# Point mutations in a minibinder against restriction endonuclease subunit S

The target was restriction endonuclease subunit S from Bacillota.

Target sequence: MISHRTESKDRAPSRAQRLAKKGDVFYQTVRPYQMNNYLYDLPHDNYVFSTGYAQMLPNIDSYFLLNSVQNKQFVQHVLDRSTGTSYPAINSSDLSNIEIHVPSKLSEQQKIGSFFKQIDDTIALHQRKLDLLKEQKKAFYKRCLFRGYNYIMTPQKDY

Starting minibinder: MKFFIKVKFEIEDKEFLKGLKRRFVLYDNGDNKVIVDQSVENIPDGNILLTLDANPTDDDEKEIAREIFEALVEKFKESGFEVSASSEDDN

All structures and outcomes described here were computed predictions of the interface, and none was measured in a laboratory.

Step 1. The binder loop mutation Glu12His left predicted binding essentially unchanged. Glu12 had formed a salt bridge with target Lys105, but had also packed against the like-charged target Glu108. Histidine gave up both interactions and kept only the backbone hydrogen bond to Glu108. The loss of an attraction may have been offset by the removal of a repulsion. The starting sequence remained the working design.

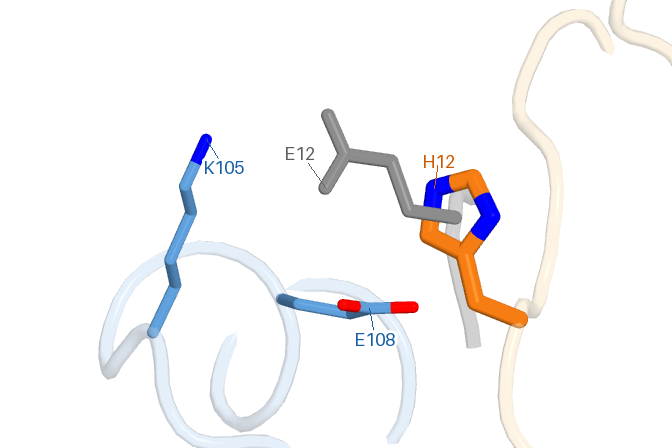
Glu12His beside target Lys105 and Glu108, with the old side chain in gray, the new one in orange and target residues in blue. Here and below, any dashes link polar atoms that lie close in one sampled model; the text follows the consensus of the predictions, so the two can differ.

Step 2. With Ile11Leu, in the same loop, predicted affinity was higher, and the mutant became the working design. Both side chains lay against target Glu108 and Ile112, and elsewhere binder Asn29 gained a contact with target Lys134. Because position 11 kept its partners, the contacts did not clearly explain the gain. Leucine branches farther from the backbone than isoleucine and may have fitted this surface more comfortably.

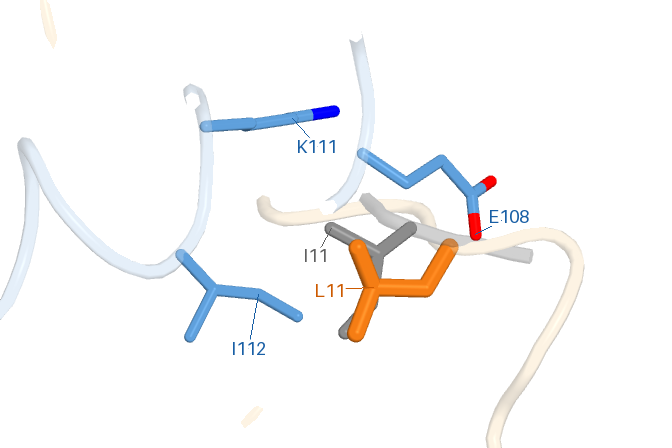
Ile11Leu with target Glu108, Lys111 and Ile112.

Step 3. Glu15Lys, a charge reversal in the binder loop, made little difference to predicted binding and was not kept. Lysine rested against target His101 as glutamate had, suggesting that this contact did not depend on the sign of the charge. Binder Asn29 lost its contact with target Lys134 at no evident cost, which argued against that contact as the source of the gain in step 2.

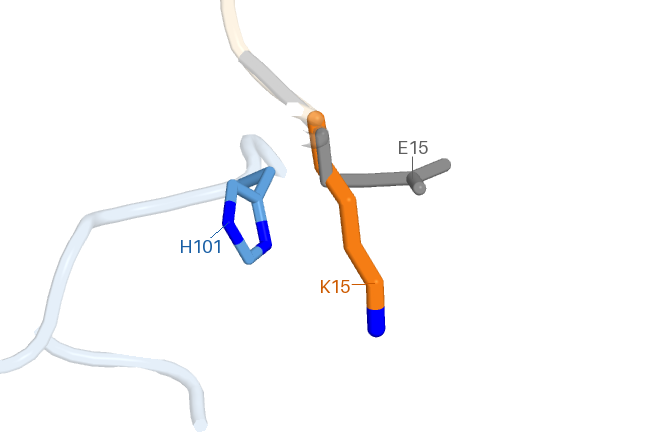
Glu15Lys next to target His101.

Step 4. Glu12Met reduced predicted binding and was discarded. Methionine preserved the packing against target Lys105 and Glu108 and the backbone hydrogen bond to Glu108, but could not form the salt bridge to Lys105. That loss alone was an insufficient explanation, since histidine had also lacked the bridge without penalty. A long nonpolar side chain may have been poorly suited to lying against two charged residues.

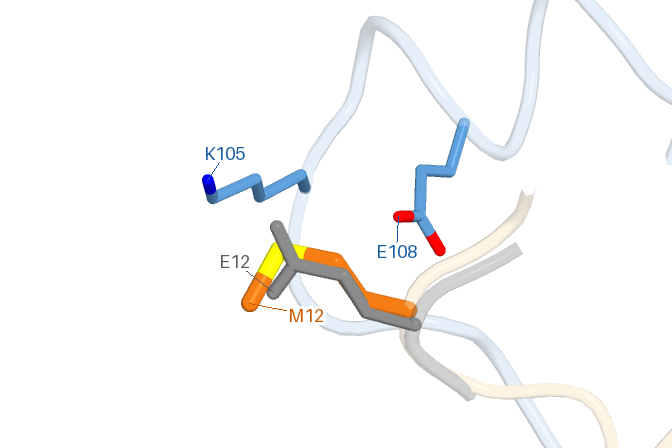
Glu12Met with target Lys105 and Glu108.

Step 5. Predicted affinity was lower after the loop mutation Phe9Tyr, so phenylalanine stayed. Binder Phe9 had nestled against target Lys111, Ile112 and Phe115. Tyrosine still touched the first two and formed hydrogen bonds to their backbone, but no longer packed against Phe115. Accommodating the hydroxyl probably drew the ring away from its aromatic partner, and the new hydrogen bonds apparently did not compensate.

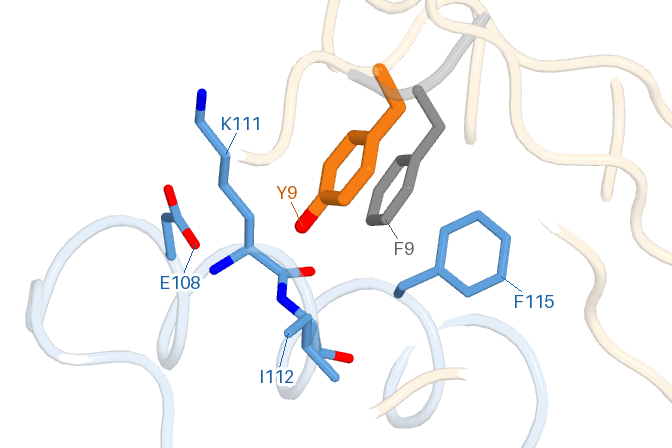
Phe9Tyr among target Glu108, Lys111, Ile112 and Phe115.

Step 6. Leu11Trp gave about the same predicted affinity as the working design and was not adopted. The larger loop residue kept the contact with target Ile112 and exchanged Glu108 for Phe116. Nearby, binder Val7 parted from target Phe115 and binder Glu10 lost its backbone hydrogen bond to target Lys111, while farther away binder Asp58 gained a salt bridge to target Lys134. The site seemed to have room for an indole ring, with gains and losses roughly balancing.

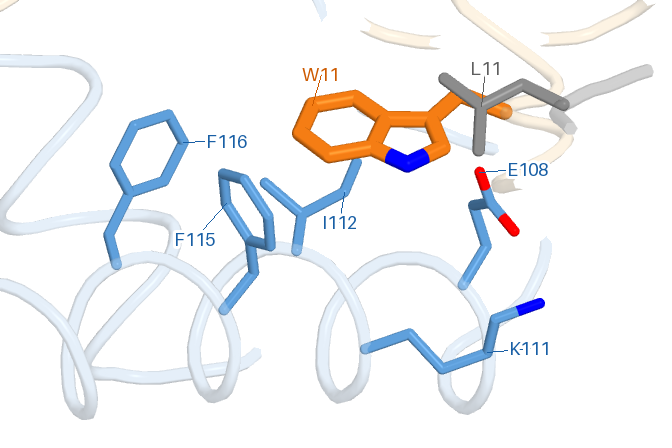
Leu11Trp with target Glu108, Lys111, Ile112, Phe115 and Phe116.

Step 7. Predicted binding was unchanged by Val25Ile, in the binder's second strand, and valine was retained. Either residue engaged target Gln127 through a backbone hydrogen bond. As neither side chain packed against the target, the added carbon presumably had nothing to contribute to the interface.

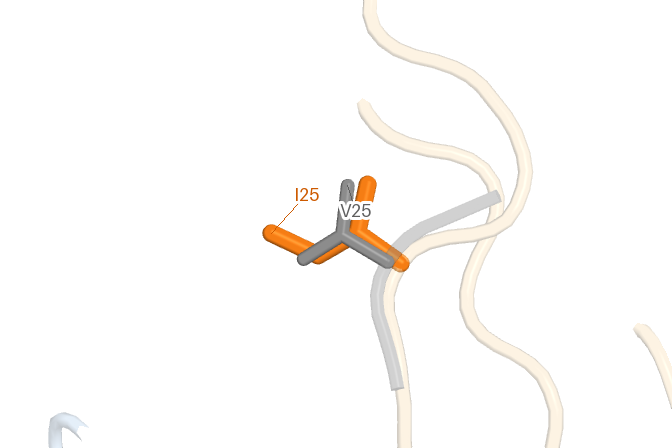
Val25Ile, with no target residue near enough to be drawn.

Step 8. Leu20Phe, in the loop just before the second strand, improved predicted binding and was carried forward. Like leucine, phenylalanine lay against target Asn71 and Phe116. Around it, binder Leu17 came into contact with target Phe116 and binder Arg22 with target Gln70, while binder Arg23 was no longer close to the like-charged target Lys72. The broad ring may have complemented Phe116 better than leucine did, although the neighboring adjustments could also have contributed.

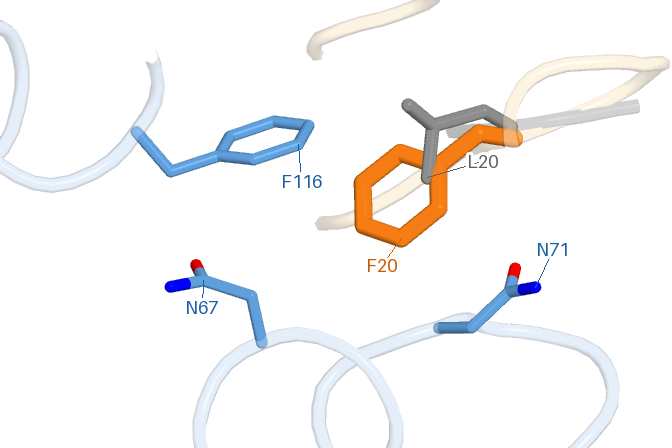
Leu20Phe with target Asn67, Asn71 and Phe116.

Step 9. The second-strand mutation Phe24Tyr gave higher predicted affinity and entered the working design. Phenylalanine had packed only against target Ile123. Tyrosine kept that contact, extended its packing to target Ile119 and Asp120, and formed a hydrogen bond with Asp120. This part of the target helix offered nonpolar surface beside a carboxylate, which probably suited a ring tipped with a hydrogen-bond donor. In contrast to step 5, the hydroxyl found a partner without costing the ring an existing contact.

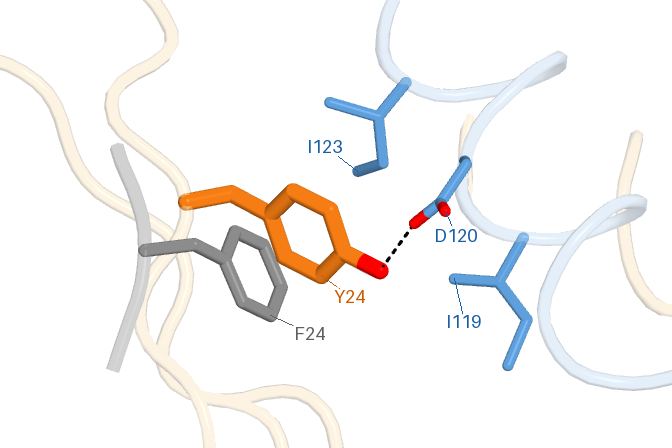
Phe24Tyr alongside target Ile119, Asp120 and Ile123.

Step 10. Val25Ile, now adjacent to binder Tyr24, had no appreciable effect on predicted binding and was not kept. The strand's backbone hydrogen bond to target Gln127 persisted, and isoleucine added no packing against the target. The mutations accepted at positions 20 and 24 had evidently given this side chain no new role.

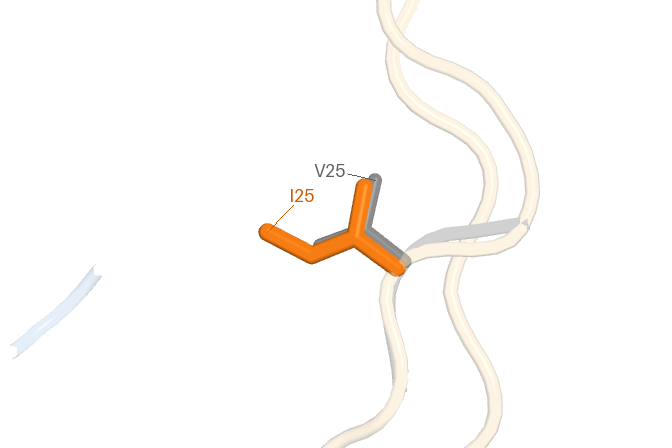
Val25Ile in the Tyr24 background, with no target residue close enough to be shown.

Step 11. With Ser79Gln, in the binder's helix, predicted affinity stayed about level, and serine was retained. Both residues formed a hydrogen bond with target Gln118, although in the mutant binder Lys75 no longer packed against that glutamine. Short and long polar side chains thus seemed able to serve here, with no net benefit from extra reach.

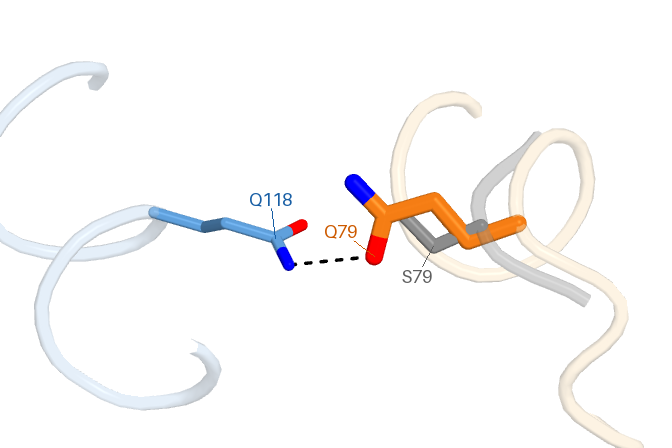
Ser79Gln next to target Gln118.

Step 12. Predicted binding was reduced by the loop mutation Phe20Tyr, which was set aside. In the working design, Phe20 by now packed against target Asn67 as well as Asn71 and Phe116. Tyrosine kept the latter two contacts but replaced the packing against Asn67 with a hydrogen bond to its backbone. Binder Arg22 also lost contact with target Met35, and binder Gln38 with target Phe116. The new bond may not have repaid the disturbed packing and the cost of removing water from a hydroxyl.

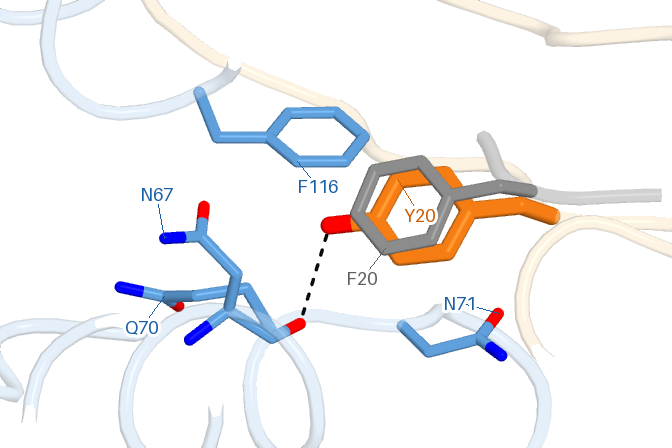
Phe20Tyr with target Asn67, Gln70, Asn71 and Phe116.

Step 13. Lys75Asn, in the binder's helix, resulted in lower predicted affinity and was rejected. The long lysine side chain had lain against target Gln118, whereas asparagine only grazed Gln118 and Thr122. The same packing had disappeared without penalty in step 11, so its loss was unlikely to be the whole cause. Asparagine is also less favorable in helices than lysine, which may have mattered.

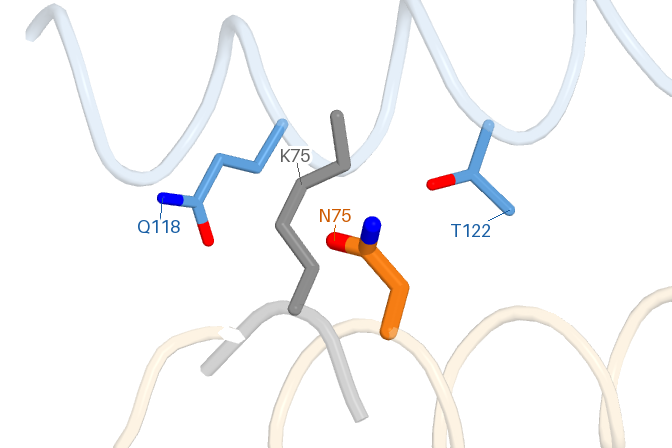
Lys75Asn near target Gln118 and Thr122.

Step 14. Glu12Ala left predicted binding much as it was, and glutamate stayed in the loop. Alanine removed both the salt bridge to target Lys105 and the close approach to the negative charge of target Glu108, while the backbone hydrogen bond to Glu108 survived. Together with the histidine variant, this suggested that the glutamate side chain gave little net benefit and that the penalty in step 4 arose from methionine itself.

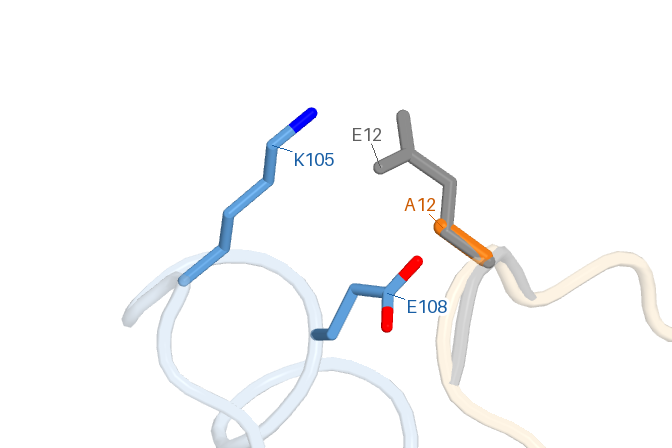
Glu12Ala with target Lys105 and Glu108.

Step 15. Predicted affinity was about the same after Phe81Tyr, in the loop following the binder's helix, and the mutation was not carried forward. Either ring packed against target Phe115, and the hydroxyl made no hydrogen bond to the target. It was probably tolerated because the aromatic contact remained intact.

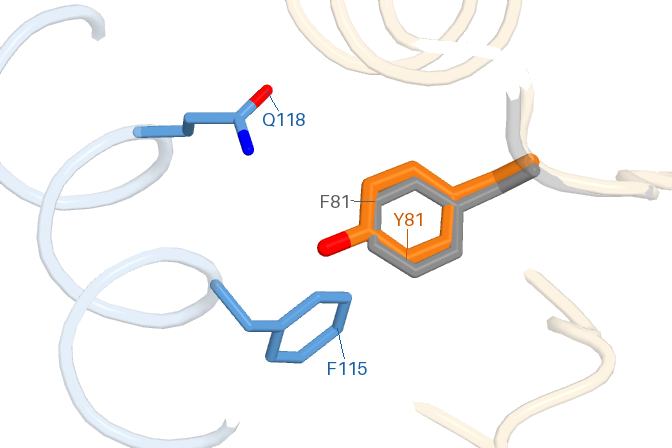
Phe81Tyr beside target Phe115.

The best design overall was the working design reached in step 9, carrying Ile11Leu/Leu20Phe/Phe24Tyr. Its predicted binding was greatly improved over that of the starting minibinder, and its interface was modelled with confidence.

Final minibinder: MKFFIKVKFELEDKEFLKGFKRRYVLYDNGDNKVIVDQSVENIPDGNILLTLDANPTDDDEKEIAREIFEALVEKFKESGFEVSASSEDDN

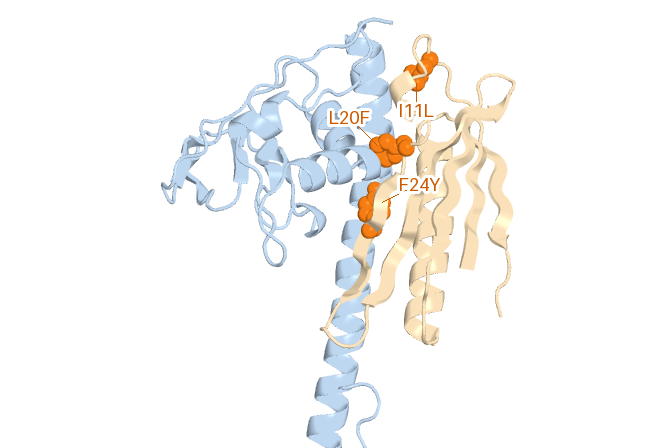
The whole final complex, with the target in pale blue, the binder in pale orange and the side chains introduced by Ile11Leu/Leu20Phe/Phe24Tyr as orange spheres.

Taken together, the predictions favored a binder that covered the nonpolar face of the target helix bearing Ile112, Phe115, Phe116, Ile119 and Ile123. Binder Phe9, Leu11 and Phe16 gathered around target Ile112, and binder Val7, Phe9, Ile48, Phe76 and Phe81 around target Phe115. Binder Leu17, Phe20 and Val40 met target Phe116, while binder Tyr24 spanned target Ile119 and Ile123. Farther along, binder Tyr27 and Ile64 covered target Leu130, flanked by salt bridges from binder Asp58 and Glu61 to target Lys134 and from binder Glu67 to target Lys129. Most of these positions were never mutated, so their roles were inferred from the modelled contacts alone.

Among the binder positions tested, the predictions favored leucine over isoleucine at 11, where tryptophan added nothing further, along with phenylalanine at 9 and 20, lysine over asparagine at 75, and a tyrosine at 24 able to hydrogen-bond to target Asp120. They were largely indifferent to the mutations tried at 15, 25, 79 and 81, and to histidine or alanine at 12. The choices they disfavored were methionine at 12, asparagine at 75, and tyrosine at 9 or 20, where hydrogen bonding to the target backbone came at the expense of ring packing.